Designing a minibinder against a DUF1257 domain-containing protein

The target is a DUF1257 domain-containing protein from Acidobacteriota.

Target sequence: MSKYAHTVTELREGKHLVEALREMGYHPEVHPQGAKLNSYYSEQETKVAHVIIRRRELPGAYGDIGFVRQPDGRFGMVGDELDEHAGYGAKWLGRAQQIYKEKQTLAVARTKGYILKKREVIQALQGQQVRLQFAVRR

Starting binder sequence: DLKNLEEFIEEVLEELPKSKDYTFTIQISDIKDLEAAKKAVKKALSKPKFKEKAKNIKLKVKKKDGSQIFLVFHPPKQ

In silico complex, binder last:
């Protein structure tokens, strides 16, 4: 039986993913050919990922968190199944995806000549809210 | 350029995460032709390939303070 959980995402650009994880305070490793994930309890099951946050940066985690590039170009998130209870579940991934979206949206806006006027982050009962304000100069 | 705005929204929608654990808002300000801009945004949102994603997007339009459009992705319940 696998001790790793897998969640498919809609994220496709590794650079935005790495930038998002760095903004969250992590130092992800990038392995174009993949590297093994490590887990405290999952030593006998081998999983490989292309963007990895090592367990030493994940307080309370039982293993590394990896992002695996799928054949269709989307990233899947892989982590120890117990780690969602240590704060690395849906809300954690949601925050990473939110920051990813900021980076992707800013990149697209730049190609369209839009000017970022303001960025707001609001903590609410149901999660973090992010607002990007653009002015259309032309 | 309204085509530019339509394309901006489409490109943002291409990589919209399915997670419901965040809210993300794009605010576009200083719009010269608010009705035309509204139509361009709605055109992007109505494309068949974005049908399911658009269910979790709310469009708000305000004329105060220079005409503004808000796109709220995964709006908070209530």
């Amino acid at each position: 039986m696998s001790k790793y959980a897998h969640t498919v995402t809609e994220l496709r650009e590794g650079k935005h993913l790495v930038e998002a994880l760095r903004e969250m305070g992590y130092h992800p490793e990038v392995h174009p050919q993949g590297a093994k994930l490590n887990s405290y309890y999952s030593e006998q099951e081998t999983k490989v990922a292309h963007v990895i946050i090592r367990r030493r940066e994940l307080p309370g985690a039982y293993g590394d968190i990896g992002f695996v590039r799928q054949p269709d170009g989307r990233f899947g998130m892989v982590g120890d199944e117990l780690d969602e209870h240590a704060g690395y579940g849906a809300k954690w991934l949601g925050r990473a995806q939110q920051i990813y979206k900021e980076k992707q949206t800013l990149a697209v806006a730049r190609t369209k000549g839009y000017i970022l006027k303001k960025r707001e982050v609001i903590q609410a009962l149901q999660g973090q809210q992010v607002r990007l304000q653009f002015a259309v100069r032309r | 350029d309204l085509k530019n705005l339509e394309e901006f929204i489409e490109e943002v929608l291409e990589e919209l995460p399915k997670s419901k654990d965040y809210t993300f808002t794009i605010q576009i300000s200083d719009i010269k032709d608010l009705e035309a801009a509204k139509k361009a945004v709605k055109k992007a949102l109505s494309k068949p390939k974005f049908k399911e994603k658009a269910k979790n997007i709310k469009l708000k339009v305000k004329k105060k303070d220079g005409s503004q459009i808000f796109l709220v992705f995964h709006p908070p319940k209530q």

All structures and binding outcomes described here are computed predictions, not measurements.

1. With the binder replacements E15R, Y22L and T25I, the design scores above the starting sequence. Glu15, in the binder's first helix, sits close to the like-charged target Glu13, whereas Arg15 forms a salt bridge with it. In the following loop, Leu22 keeps the tyrosine's contact with target Gln98 and trades target Gly94 for Gln128 and Val130. On the first strand, Ile25 preserves the backbone hydrogen bonds to target Val130 and Leu132 and adds contact with target Gln129. Relief of charge repulsion plausibly helps, although no replacement is isolated. This design becomes the reference, on which further changes are built and judged.

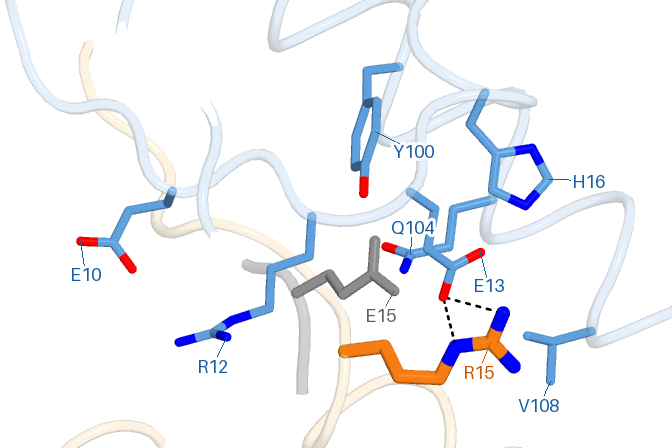
E15R is shown near target Arg12, Glu13, Tyr100 and Gln104, with the old side chain gray, the new one orange and target residues blue. Only one of the repeated predictions is pictured each time, with dashes for its possible hydrogen bonds; the description keeps to bonds found in a majority of the models.

2. The loop replacements K18E and K20G together score far below the reference. Binder Lys18 and Lys20 only graze target Lys101 and Gln97, respectively; Glu18 has no lasting partner, and Gly20 brushes target Gln129. The binder shifts, its Phe8 leaving target Thr105 and Val108 and its Arg15 losing the salt bridge. The loop may therefore influence how the helix sits.

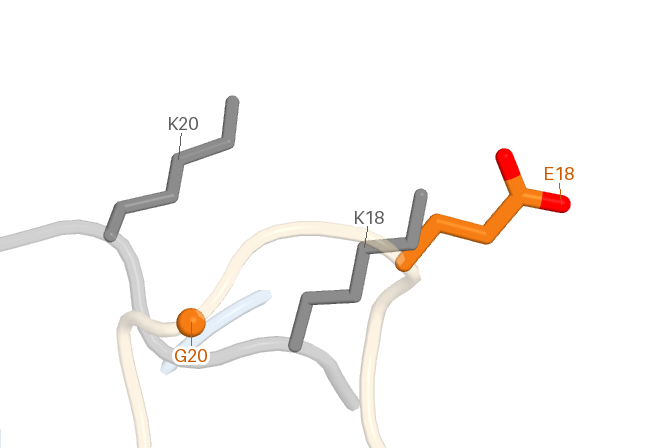
K18E and K20G are shown with the old binder laid onto the new pose and no target residue close enough to draw.

3. A design carrying S19G, F24L and H74Y, all in loops, scores far below the reference. Gly19 lacks the serine's hydrogen bond to target Lys101. Binder Phe24 rests against target Glu102, Thr105, Val130 and Leu132, but the pose moves and Leu24 holds none of them. Tyr74 gains a contact with target Gln129 that the histidine lacks. The lost loop contacts are a likely cause, though blame cannot be apportioned.

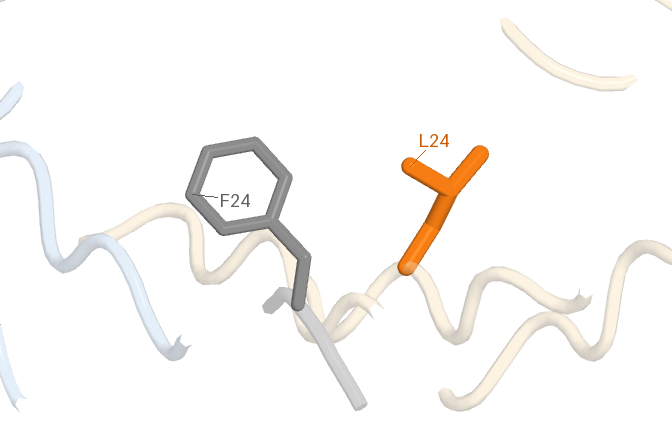
F24L is shown with the old binder overlaid on the new pose and no target residue within drawing range.

4. Combining K20G with T23P gives a design that scores above the reference. Gly20 gives up a faint contact with target Gln97. Binder Thr23 pairs its backbone with target Gln128 and Val130, whereas Pro23 lies against target Gln98 and Lys101 and makes a backbone hydrogen bond to that glutamine. Proline has no amide hydrogen to donate and restricts the backbone, so it may steer the loop toward the target helix, perhaps aided by the flexible glycine. Both replacements enter the reference.

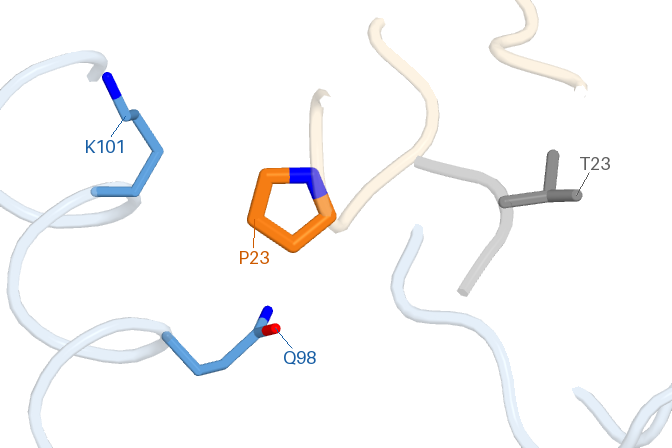
T23P is shown beside target Gln98 and Lys101, with the old binder laid onto the new pose.

5. L5S, F8Y and L22F score far below the reference. Beforehand, binder Leu5 meets target Tyr114, loop residue Leu22 meets target Lys101, and binder Phe8 nestles among target Thr105, Val108, Ala109, Lys112, Tyr114 and Phe134. The variant cannot be placed reliably, so its contacts are unknown. Serine and tyrosine both bring a hydroxyl to a largely nonpolar helix face, which may be costly to bury.

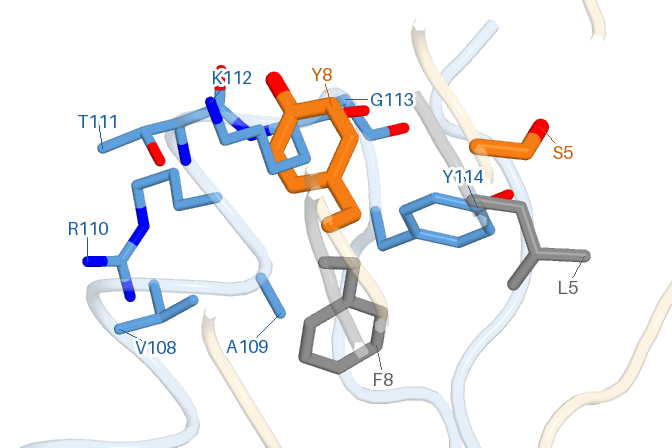
F8Y and L5S are laid onto the earlier pose near target Val108, Ala109, Lys112 and Tyr114.

6. The design with N4I, R15N and F24L scores far below the reference. In the helix, Ile4 keeps the asparagine's contact with target Lys112 and adds target Tyr114. The short, neutral Asn15 loses the salt bridge to target Glu13 and only skims the target helix. Leu24 retains target Val130 and Leu132 but lets go of target Lys101, Glu102 and Thr105. These losses probably outweigh the added contact.

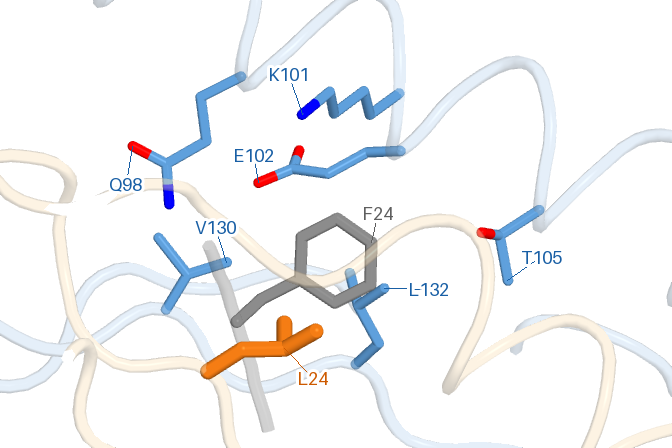
F24L is shown among target Gln98, Lys101, Glu102, Thr105, Val130 and Leu132.

7. On its own, F24L scores below the reference. Leucine still reaches target Lys101, Val130 and Leu132, but no longer target Glu102 or Thr105, and neighboring binder Pro23 loses target Gln98. The phenyl ring appears to span the space between the target's helix and strand in a way that the smaller leucine cannot.

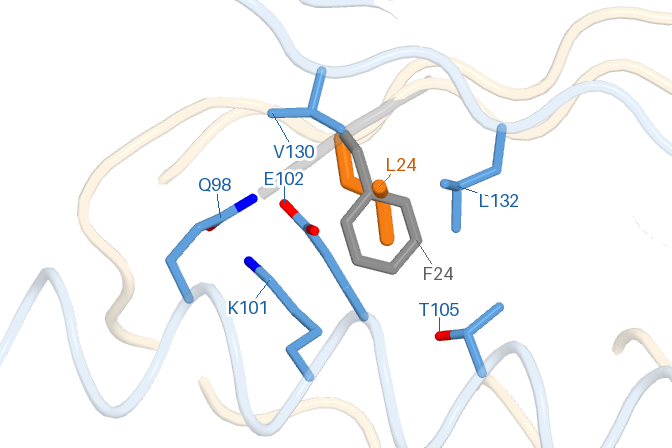
F24L is shown alongside target Lys101, Glu102, Thr105, Val130 and Leu132.

8. Restoring starting residues through R15E, P23T and I25T yields a design that scores below the reference. Glu15 hydrogen-bonds to target Tyr100 but again puts negative charge beside target Glu13. Thr23 regains backbone pairing with target Val130 while losing target Lys101, and Thr25 adds a hydrogen bond to target Gln129. The new hydrogen bonds apparently do not repay what is lost, though the individual effects remain entangled.

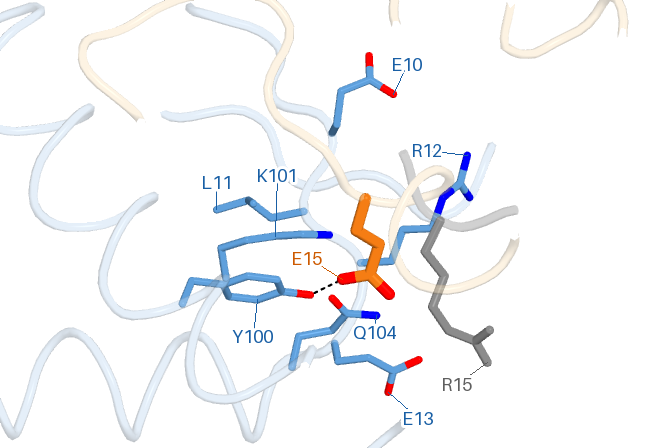
R15E is shown near target Arg12, Glu13, Tyr100, Lys101 and Gln104.

9. K18E alone scores far below the reference. Binder Lys18 has no persistent target contact in the reference, although it forms a salt bridge with target Glu10 in the starting design. Glu18 just reaches that same acid, and binder Arg15 and Pro23 lose their backbone hydrogen bonds to target Lys101 and Gln98. Charge repulsion may unsettle the loop, but so faint a contact is only a partial explanation.

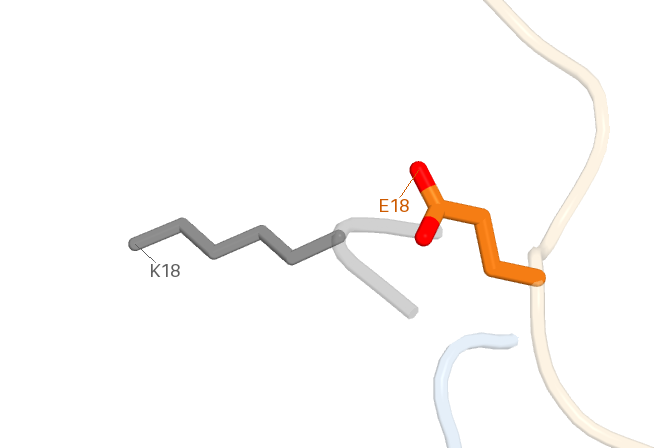
K18E is shown with the old binder superimposed on the new pose and no target residue near enough to draw.

10. With L2A, near the start of the first helix, the design scores far below the reference. Neither leucine nor alanine holds a target contact here, so direct interactions do not explain the drop. Nearby binder Leu5 loses target Tyr114, which suggests that Leu2 helps position the helix.

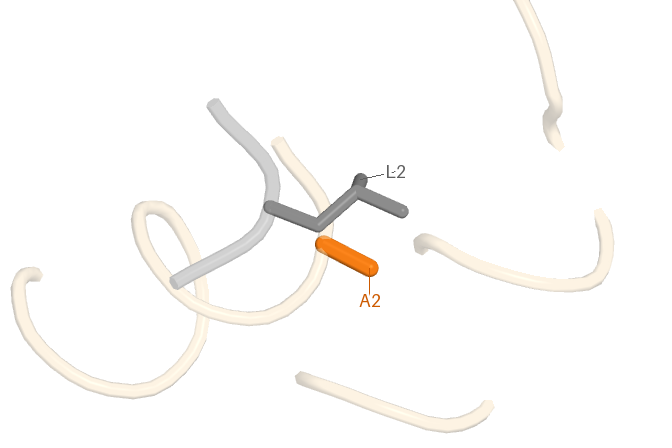
L2A is shown with no target residue within drawing range.

11. Pairing K18E with S19G produces a design that scores far below the reference. Neither original loop residue engages the target consistently. Glu18 now brushes target Glu10 and Gly19 makes a backbone hydrogen bond to target Lys101, while binder Glu7 loses its salt bridge to target Lys112. The glycine does not rescue the charge reversal.

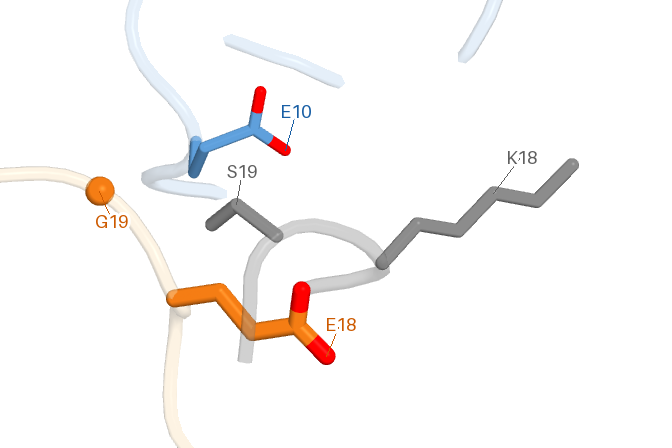
S19G and K18E are shown near target Glu10, with the old binder laid onto the new pose.

12. L16Q and K18E together score far below the reference. Where loop residue Leu16 only grazes target Lys101, Gln16 lies against it and hydrogen-bonds to target Thr105. Glu18 gains a backbone hydrogen bond to target Glu10, but this brings like charges together. Given its result alone, K18E is the likely liability.

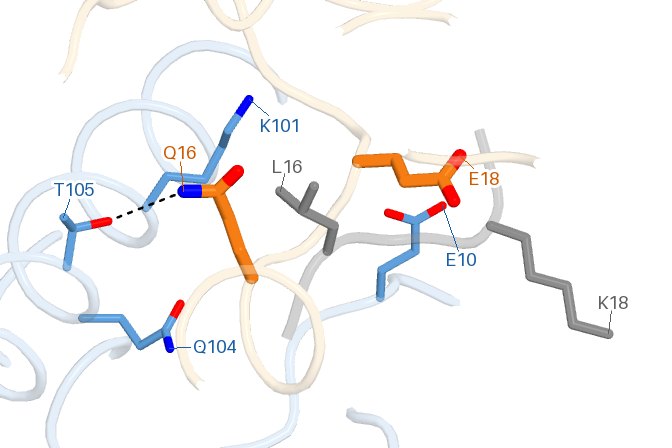
L16Q and K18E are shown with target Glu10, Lys101, Gln104 and Thr105.

13. The design bearing P17S and I25V scores below the reference. Ser17 touches target Glu10 as the proline does. Val25 keeps the backbone pairing and the contact with target Arg131, and also meets target Gln129. The contacts do not account for the decline; a looser loop or a smaller nonpolar surface on the strand could contribute.

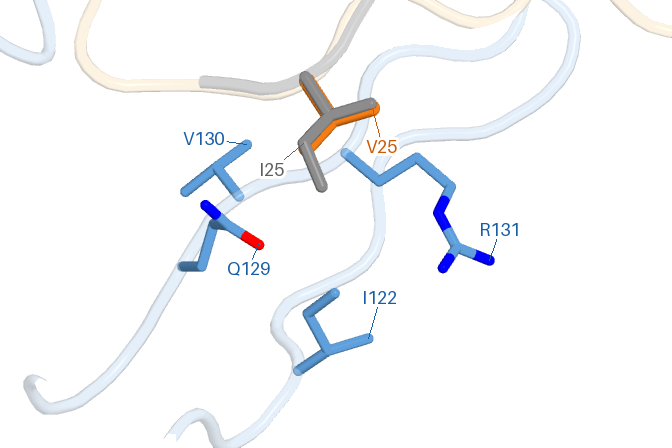
I25V is shown beside target Ile122, Gln129, Val130 and Arg131.

14. K49E, a charge reversal in another binder loop, scores far below the reference. Neither residue makes lasting contact with the target, yet binder Pro23 loses its hold on target Gln98 and Lys101. The effect seems indirect, perhaps acting through the binder's fold or overall charge.

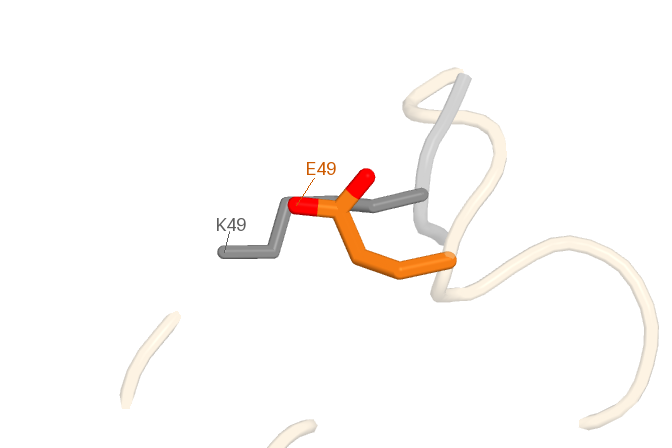
K49E is shown with no target residue close enough to draw.

15. With F70W on the binder's third strand, the design scores above the reference. Both rings lie against target Arg131, and no new contact appears; binder Ser29 even loses a hydrogen bond to the backbone of target Phe134. The larger, more electron-rich indole may offer arginine a better stacking and cation–π partner. Trp70 is carried into the reference.

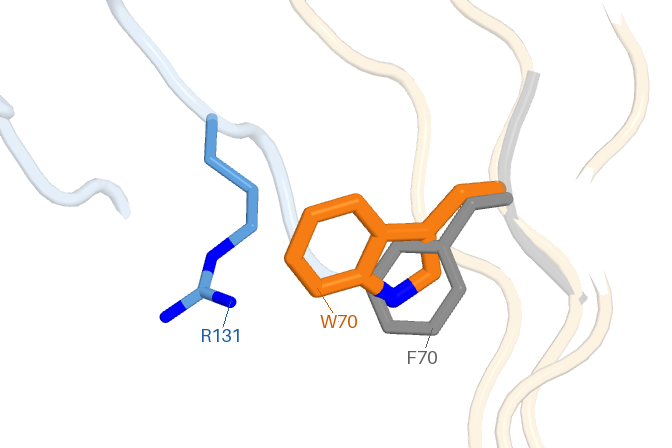
F70W is shown next to target Arg131.

16. The helix replacement E7Y scores far below the reference. Binder Glu7 both rests against target Lys112 and forms a salt bridge with it. Tyrosine keeps the contact but cannot supply the charge, suggesting that the ion pair is what matters at this position.

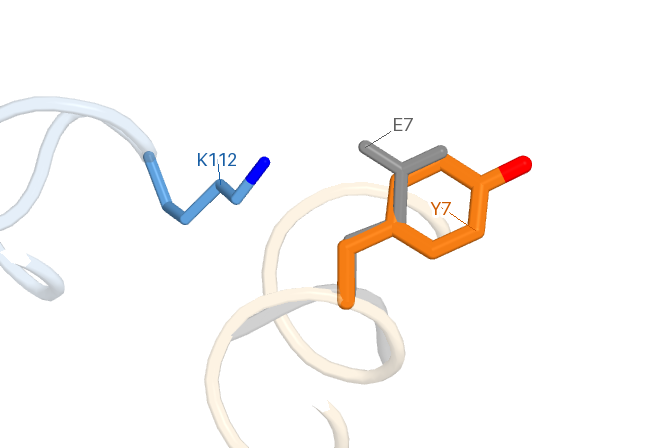
E7Y is shown next to target Lys112.

17. A design with D1Y and P23R scores far below the reference. At the binder's N-terminus, Tyr1 meets target Val136 in place of the aspartate's light touch on target Tyr114. Arg23 keeps none of the proline's contacts, the binder moves, and its Asp30 loses a salt bridge to target Lys117. A flexible, positive residue may be poorly suited beside target Lys101, although D1Y could share the blame.

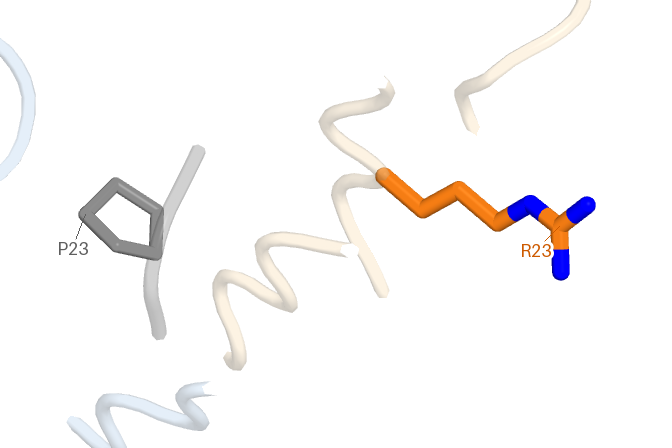
P23R is shown with the old binder overlaid on the new pose and no target residue near enough to draw.

18. F8H, in the first helix, scores far below the reference. Binder Phe8 fills the mostly nonpolar patch around target Val108, Ala109, Tyr114 and Phe134, and with histidine no dependable binding arrangement emerges. A smaller, polar ring probably suits this patch poorly, a reading consistent with the earlier design containing F8Y.

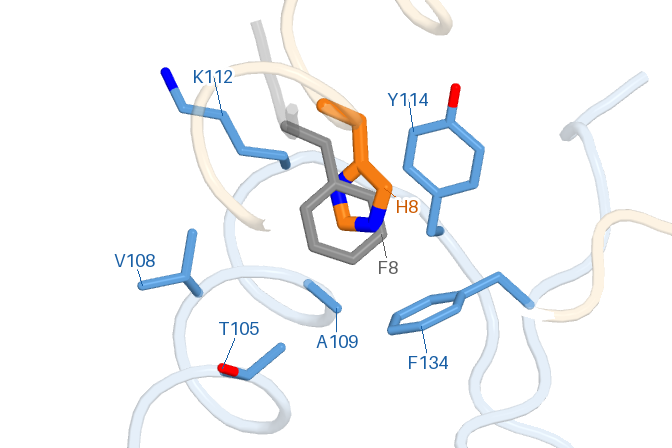
F8H is shown among target Thr105, Val108, Ala109, Lys112, Tyr114 and Phe134.

19. Together, N4W and D30M score far below the reference. Binder Asn4 touches target Lys112, and Asp30, in the loop after the first strand, pairs with target Lys117. The variant's position is too uncertain to assign contacts. Methionine cannot form the salt bridge and tryptophan may crowd the helix, so either could be responsible.

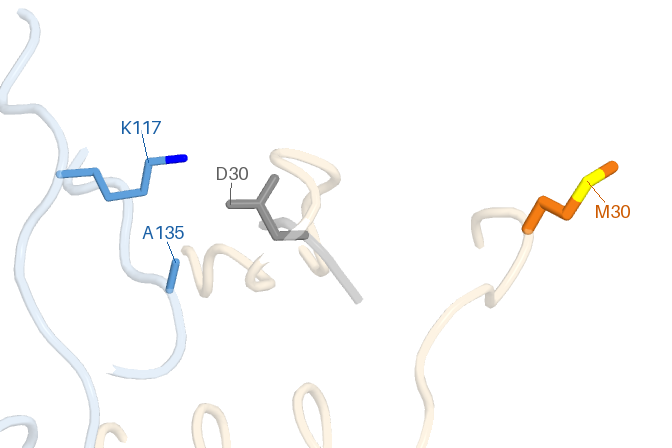
D30M is laid onto the earlier pose near target Lys117 and Ala135.

The best design overall is design 15, which carries E15R, K20G, Y22L, T23P, T25I and F70W. It scores far above the starting binder, and its interface is predicted with confidence.

Final binder sequence: DLKNLEEFIEEVLERLPKSGDLPFIIQISDIKDLEAAKKAVKKALSKPKFKEKAKNIKLKVKKKDGSQIWLVFHPPKQ

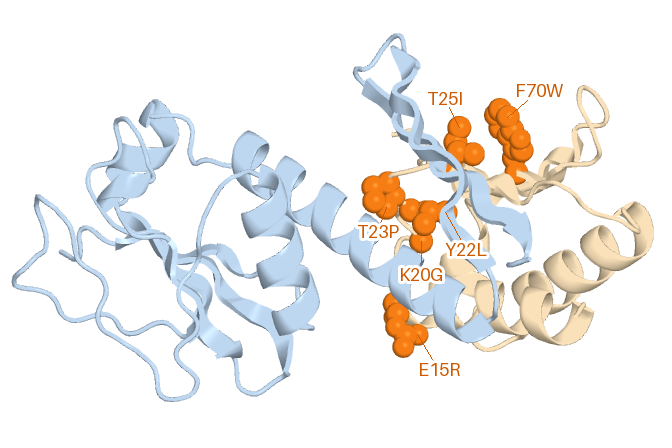
The whole final complex is shown with the target pale blue, the binder pale orange and the side chains that differ from the start as orange spheres.

The predictions favor a binder that pairs with the target's strand while covering the adjacent helix. Binder Ile25, Gln27 and Ser29 supply backbone hydrogen bonds along target Val130, Leu132 and Phe134. Binder Phe8 and Phe24 each bridge helix and strand, and both positions appear to need a large nonpolar ring. At position 70, tryptophan is preferred to phenylalanine against target Arg131.

Around this core, the models favor an acid at binder position 7, facing target Lys112, and retain Asp30 opposite target Lys117. Arg15, Gly20, Leu22, Pro23 and Ile25 are supported only in combinations. The salt bridge from Arg15 to target Glu13 is absent from the final model, so the arginine's value may lie in avoiding repulsion and reaching target Gln104 and Val108.

The predictions argue against polar rings at binder position 8, leucine at 24, tyrosine at 7 and glutamate at 18. They also favor keeping binder Leu2 and Lys49: a residue with no lasting target contact is not necessarily free to change.